# Substitutions in a minibinder against thioredoxin

The starting design was an 81-residue minibinder that lay with its fourth strand and second helix against a thioredoxin from Chloroflexota.

Target sequence: MFDRLLQWTGLKAKKTPRPVTSQPATVKARPIHVTDDDFASVILGSEQLTVVDFWADWCGPCHQMSPHIGFLAEEYAGRVVVAKLDVDENPTTPARYHILGIPTVIFFQNGEAVDRHTGVLTIDGLSERVEKLLRIA

Starting binder sequence: MDFDELFKTGVFQVILDDSNTYADIRAEEEPIDDDGSLTAVFIEVYVLNPDGEVVKFYTFAVKYEFAMKAIRQILEEILEQ

Predicted structure:
Amino acid sequence: MFDRLLQWTGLKAKKTPRPVTSQPATVKARPIHVTDDDFASVILGSEQLTVVDFWADWCGPCHQMSPHIGFLAEEYAGRVVVAKLDVDENPTTPARYHILGIPTVIFFQNGEAVDRHTGVLTIDGLSERVEKLLRIA
Amino acid sequence: MDFDELFKTGVFQVILDDSNTYADIRAEEEPIDDDGSLTAVFIEVYVLNPDGEVVKFYTFAVKYEFAMKAIRQILEEILEQ
């Protein structure tokens, strides 16, 4: 019997001071849900950097990452589209991108996958990748 | 590389490059549905430098029939970085 599942507690969320956002104070941005049917228009057709979290209900590590994806969506509201796709309900897109292990995060810019990570990331790991991509865009 | 050993013992090590950076791969199977028809593999990958320090860590899940392919995929992704 497995004695212990790895508890991915994440490293502490290390936040640098951030500028005042343009986000309305009463509405918190949240990840949007995308499907095989709207992926091309919503993600590939976006003029903004998009970040897609591929997940499933049975995936414990996916649930560990979910709050960090939420923090990313709040942090980059209006600058980055943050989305989630359920791989059990939407099998076509995961197959197209050869996703096997989850969570997997794919970063899209101008309709192209420009970065990818398999496994759990914290807000710090997500933010680092977003900042790199925003700088070279 | 003997992936059968990974699923018998839950651990496997592989050398990644000429500097003796290596990966320590751990896997555990768990049923994910009530009738036991679906099994997930929970995978941890520790990337260690020659001094034995963990420099990268990955944790993910995959359906059993794809576990070996997913492990090969993550190792390729690690080498591309």

Strand 4 made backbone hydrogen bonds from T59 to target V120 and from A61 to target I102. Binder I32, A40, A61 and K63 gathered around target W58, with K63 also forming a salt bridge to target D88. Binder F42 rested on target P61, binder Y58 on target H117, and binder F60 on target G101 and T118. From helix 2, F66 and I74 packed against target L100 and T118 respectively, Q73 hydrogen-bonded to the backbone of target H98, and E77 paired with target R116.

All structures and outcomes here were computed from predicted models of the interface, not measured. Each variant carried substitutions in the binder and was compared with the template, the best design up to that point.

1. E to K at position 28, T to G at position 59 and E to Q at position 77 together ranked far worse than the starting template. G59 kept the backbone bond to target V120 but lost the packing, and Q77 only grazed target R116, with no salt bridge. Position 28 had no stable contact. Glycine's flexibility may have loosened the strand, though its effect was not isolated.

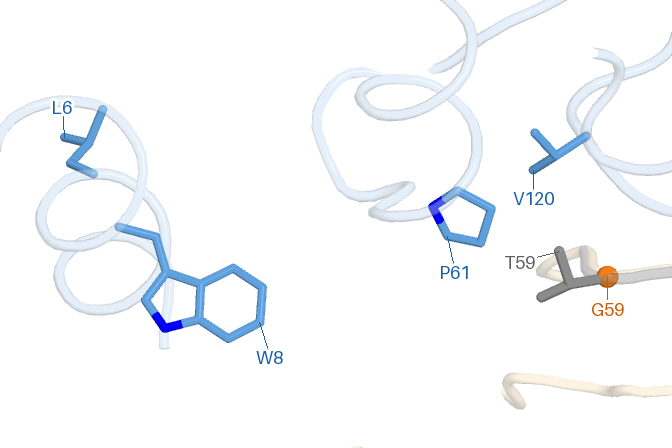
T to G at position 59, with the old side chain gray, the new residue orange, and target L6, W8, P61 and V120 blue. Dashes in these pictures mark polar contacts in a single prediction; a bond that most other predictions lack is treated as absent in the text.

2. The variant with E to K at position 28, E to F at position 44 and K to P at position 63 scored far below the template. It could not be placed reliably on the target. Of the replaced residues, only K63 had made steady contacts, with target W58 and D88. Proline cannot supply that salt bridge and probably distorted the strand.

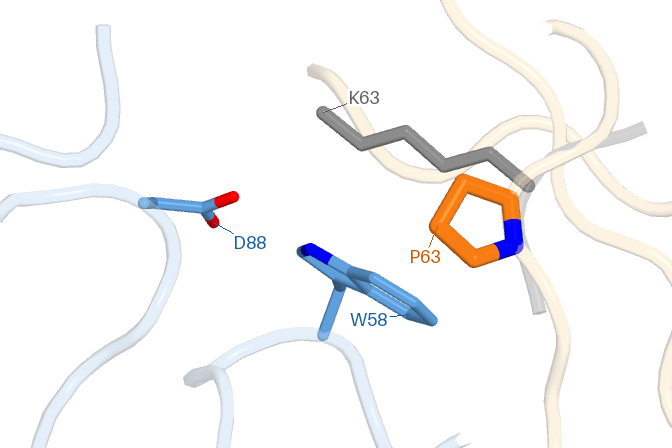
K to P at position 63, beside target W58 and D88.

3. Combining E to L at position 30, F to N at position 66 and K to D at position 69 was predicted to be neutral. N66 packed against target L100 as the phenylalanine had, position 69 still only brushed it, and position 30 remained out of contact. The aromatic ring appeared dispensable, but the template was unchanged.

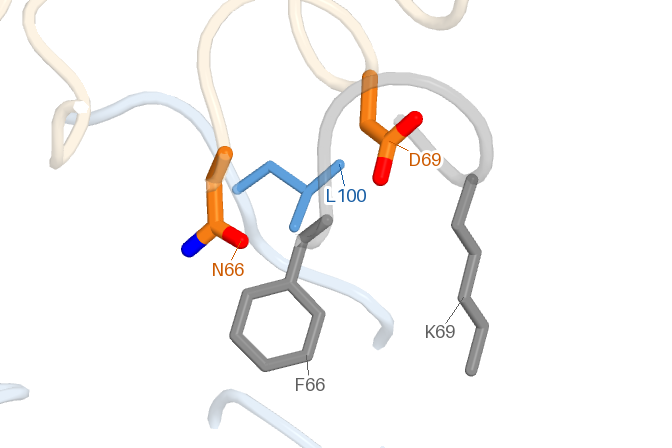
F to N at position 66 and K to D at position 69, near target L100.

4. With E to Y at position 28, F to Y at position 57 and Y to Q at position 58, the design ranked worse. Neither new tyrosine engaged the target. Q58 traded ring packing on target H117 for hydrogen bonds to target H117 and V120 and contact with target G119. The binder shifted, gaining some packing but losing the T59 backbone bond and contacts from F60 and V62, which suggests a poorly seated strand.

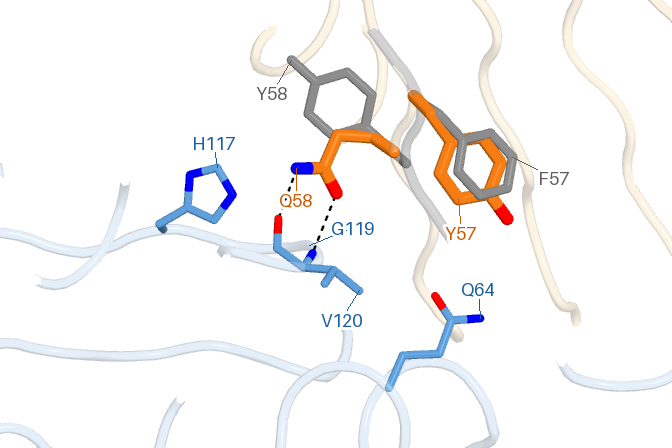
Y to Q at position 58 and F to Y at position 57 near target H117, G119 and V120, with the old binder overlaid on the new pose.

5. E to A at position 44, A to D at position 61 and F to Y at position 66 were predicted to be strongly deleterious as a set. Position 44 made no contact, and Y66 stayed on target L100. D61 added contacts with target C59, G60 and P61, while binder T59 lost its packing on target V120. Enclosing a carboxylate in this largely nonpolar spot probably cost more than those contacts repaid.

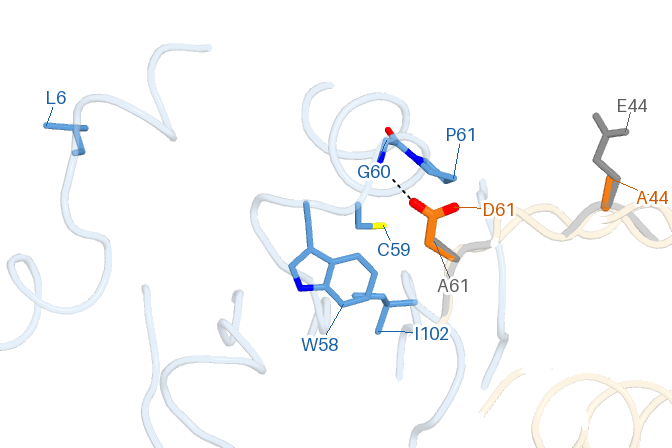
A to D at position 61 and E to A at position 44, with target W58, C59, G60, P61 and I102.

6. Predicted affinity increased with N to G at position 20, F to L at position 66 and K to A at position 69, and this variant became the template. L66 kept the packing on target L100, A69 remained marginal, and binder Q73 gained contact with that same leucine. Leucine and alanine favor helices, and glycine may have suited the noncontacting loop, but their contributions could not be separated.

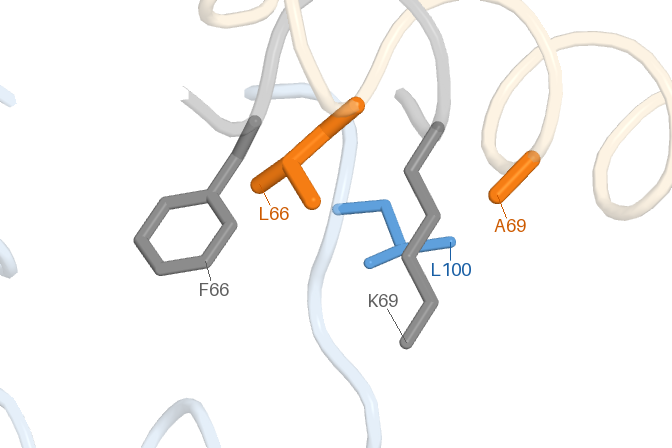
F to L at position 66 and K to A at position 69, beside target L100.

7. I to A at position 32, F to N at position 60 and K to N at position 63 ranked far worse than the new template. No dependable pose emerged. All three original residues had packed on the target, at W58, G101 or T118, so the likely cause was lost nonpolar surface, along with the charge that had paired with target D88.

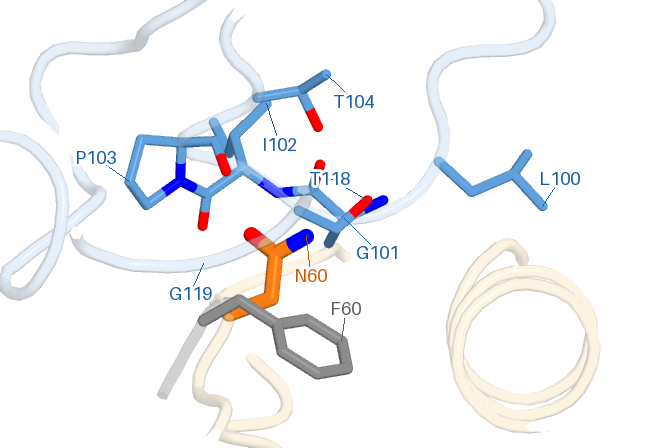
F to N at position 60, overlaid on the earlier pose near target G101, I102, P103 and T118.

8. A variant carrying D to L at position 34, Y to R at position 58 and Q to A at position 73 scored below the template. Position 34 stayed out of contact, while R58 held onto target H117 and added a hydrogen bond to the target T118 backbone. A73 lost the bond to target H98 and most contact with target L100, which may have outweighed that gain.

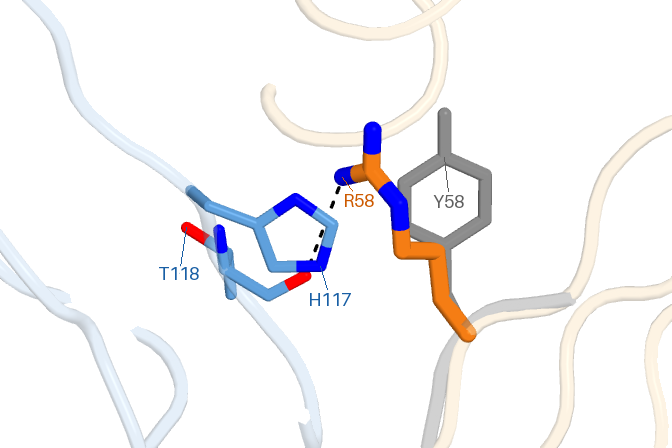
Y to R at position 58 near target H117 and T118, with the old binder overlaid on the new pose.

9. Predicted affinity was about the same after D to K at position 34, T to A at position 59 and K to R at position 63, and the template stayed. K34 made no steady contact. R63 reproduced lysine's interactions with target W58 and D88. A59 kept only the backbone bond to target V120, as glycine had in variant 1, suggesting that threonine's packing was not essential.

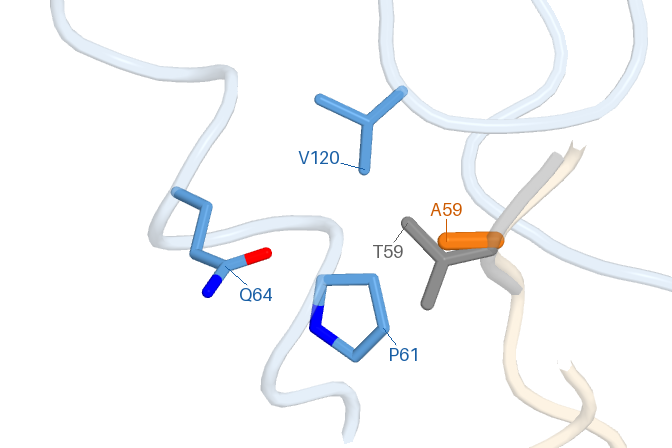
T to A at position 59, with target P61, Q64 and V120.

10. D to L at position 35, F to V at position 60 and Q to F at position 73 scored far below the template. The binder's placement became uncertain. D35 had made no contact, but valine may have been too short to replace F60 against target G101 and T118, and phenylalanine could not make glutamine's hydrogen bond to target H98.

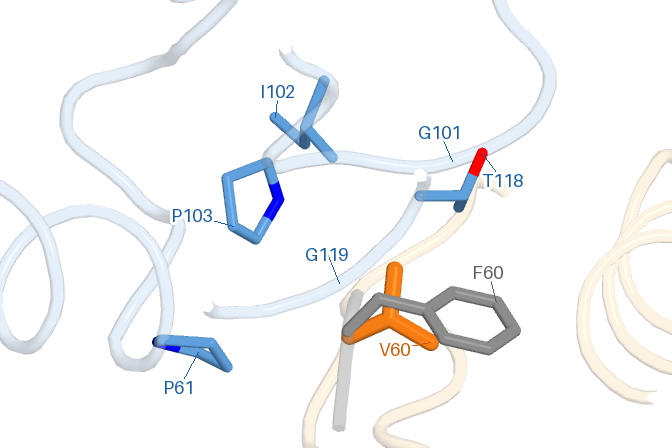
F to V at position 60, near target G101, I102, P103 and T118.

11. The design ranked far worse with F to N at position 42, A to V at position 61 and A to V at position 69. N42 let go of target P61, and binder E77 lost a hydrogen bond to target T118. New packing, including V61 on target P61 and V69 on target L100, did not compensate. Losing the ring at 42 or crowding at 61 could each have been responsible.

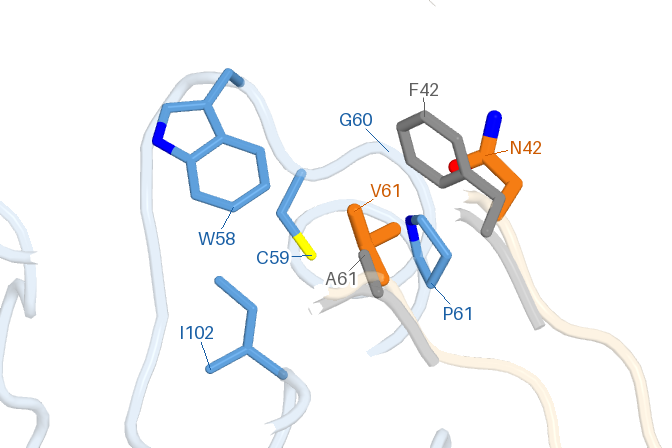
A to V at position 61 and F to N at position 42, with target W58, C59, P61 and I102.

12. V to A at position 62, I to V at position 74 and E to Q at position 77 scored above the template and were carried forward. A62 only skimmed target L100 and G101, where valine had packed, and neighboring binder F60 and A61 shed some contact. V74 stayed on target T118. Q77 gave up the salt bridge to target R116, instead packing on target H117 and bonding to the target T118 backbone. The smaller side chains may have let the helix settle more comfortably.

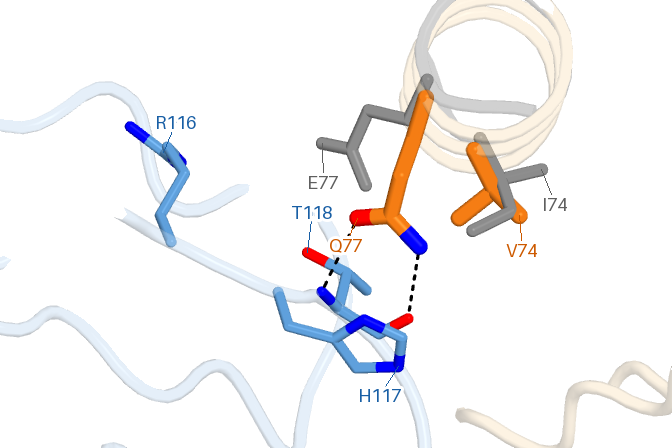
E to Q at position 77 and I to V at position 74 near target R116, H117 and T118, with the old binder overlaid on the new pose.

13. Predicted affinity decreased sharply with E to W at position 28, A to D at position 61 and Q to V at position 73. W28 found no partner, D61 again reached target C59, G60 and P61, and V73 lost the bond to target H98. The binder moved, and its F42 left target P61. This second large drop with aspartate strengthened the case against a charge at 61.

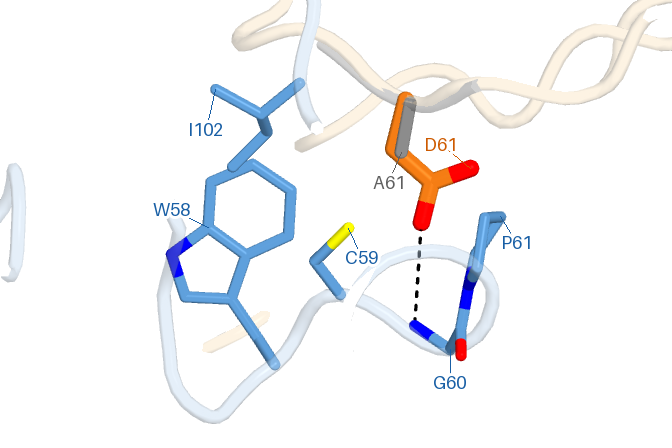
A to D at position 61, among target W58, C59, G60, P61 and I102.

14. R to H at position 26, E to P at position 29 and I to Y at position 32 ranked worse. Y32 packed on target W58 as isoleucine had, the other two positions made no steady contact, and binder T59 gained contact with target P61. The contacts did not explain the decline; proline may have disturbed strand 2.

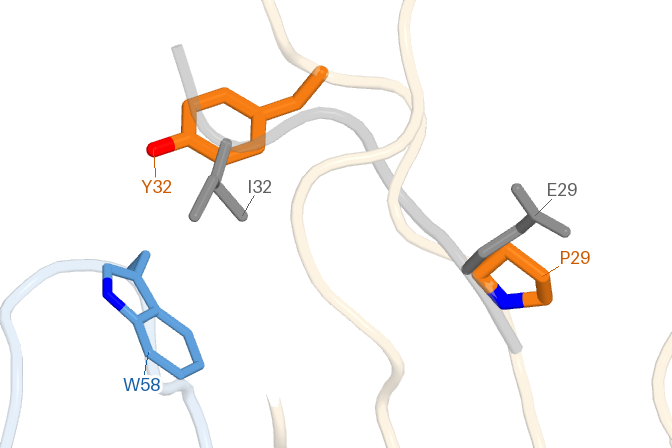
I to Y at position 32 and E to P at position 29 with target W58, the old binder overlaid on the new pose.

15. The combination of E to S at position 29, A to L at position 62 and A to L at position 70 was predicted to be strongly deleterious. S29 made no contact. L62 reached target L100, but L70 largely lost alanine's packing there. The pose shifted, separating binder Q73 and V74 from target H98, L100 and T118, as though the added bulk had wedged the helix away.

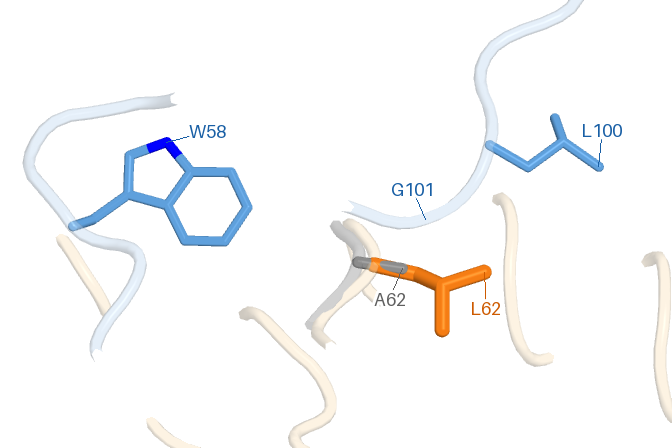
A to L at position 62, with target W58, L100 and G101.

16. With L to F at position 6, F to W at position 60 and A to I at position 70, the variant scored far below the template. It yielded no trustworthy pose. Binder L6 had been out of contact, whereas F60 and A70 had rested on target T118 and L100 respectively, in spaces that larger side chains plausibly overfilled.

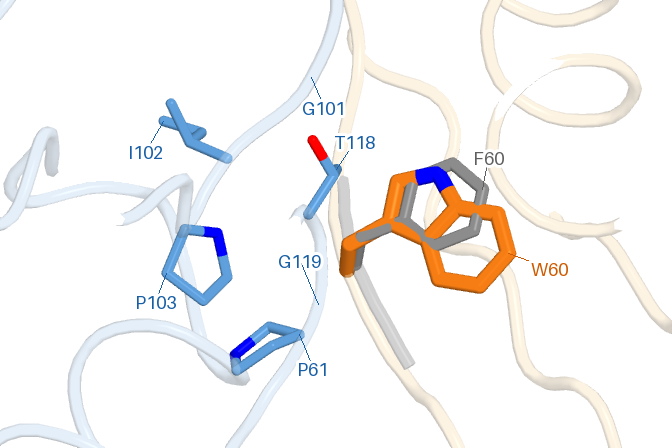
F to W at position 60, near target G101, I102, P103 and T118.

17. F to W at position 7, R to K at position 26 and Y to W at position 58 decreased predicted affinity. The binder's new W58 lay on target H117 just as tyrosine had, and the other two positions made no stable contact, so the contacts offered no clear explanation.

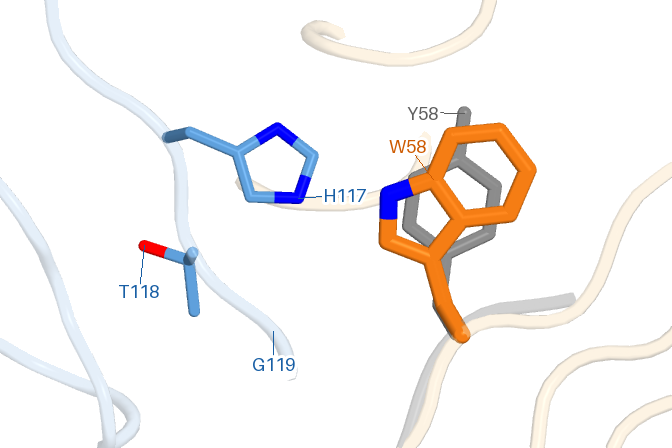
Y to W at binder position 58, beside target H117, T118 and G119.

18. Y to N at position 46, K to D at position 63 and A to E at position 70 ranked far worse. No reliable complex was predicted. Y46 had not engaged the target, but D63 would face the like charge of target D88, and E70 would put a carboxylate against target L100, both probably unfavorable.

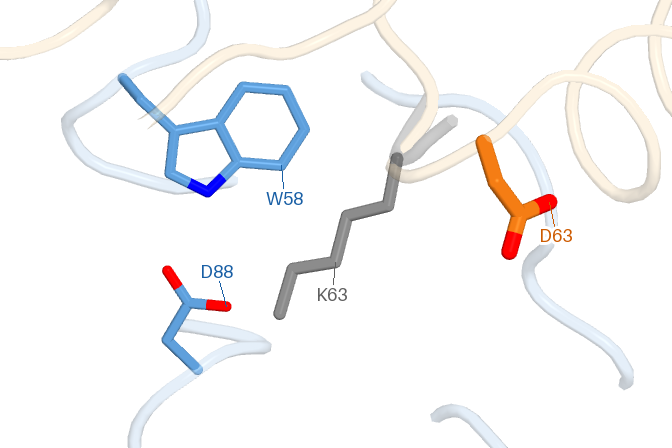
K to D at position 63, overlaid on the earlier pose beside target W58 and D88.

The best design was variant 12, which ranked better than the start and had a confidently predicted interface. It combined G20, L66 and A69 from variant 6 with A62, V74 and Q77.

Final binder sequence: MDFDELFKTGVFQVILDDSGTYADIRAEEEPIDDDGSLTAVFIEVYVLNPDGEVVKFYTFAAKYELAMAAIRQVLEQILEQ

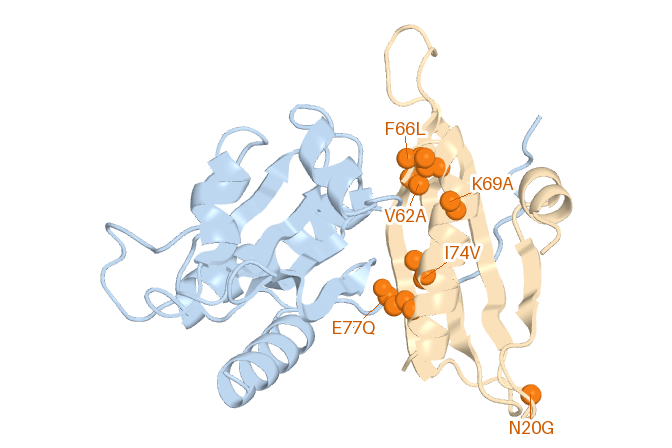
The final complex, with the target pale blue, the binder pale orange and the side chains that differ from the start as orange spheres.

Because substitutions always came in threes, preferences at single positions remain inferences. The predictions favored a binder strand hydrogen-bonded through positions 59 and 61 to the backbone of target V120 and I102. Along it they favored tyrosine at 58, threonine or alanine at 59, phenylalanine at 60, alanine at 61 and a small residue at 62. Lysine or arginine at 63 served both target W58 and D88, while binder I32, A40 and F42 gave nonpolar cover to target W58 and P61.

On the helix, the favored residues were alanine at 70 against target L100, a modest hydrophobic side chain at 74 against target T118, and glutamines at 73 and 77 to bond with the target backbone. Position 66 was more permissive. The predictions disfavored variants with glycine or proline introduced into the strands, acids at 61, 63 or 70, replacements for F60, or extra bulk at 61, 62 and 70, even where the new side chain added contacts.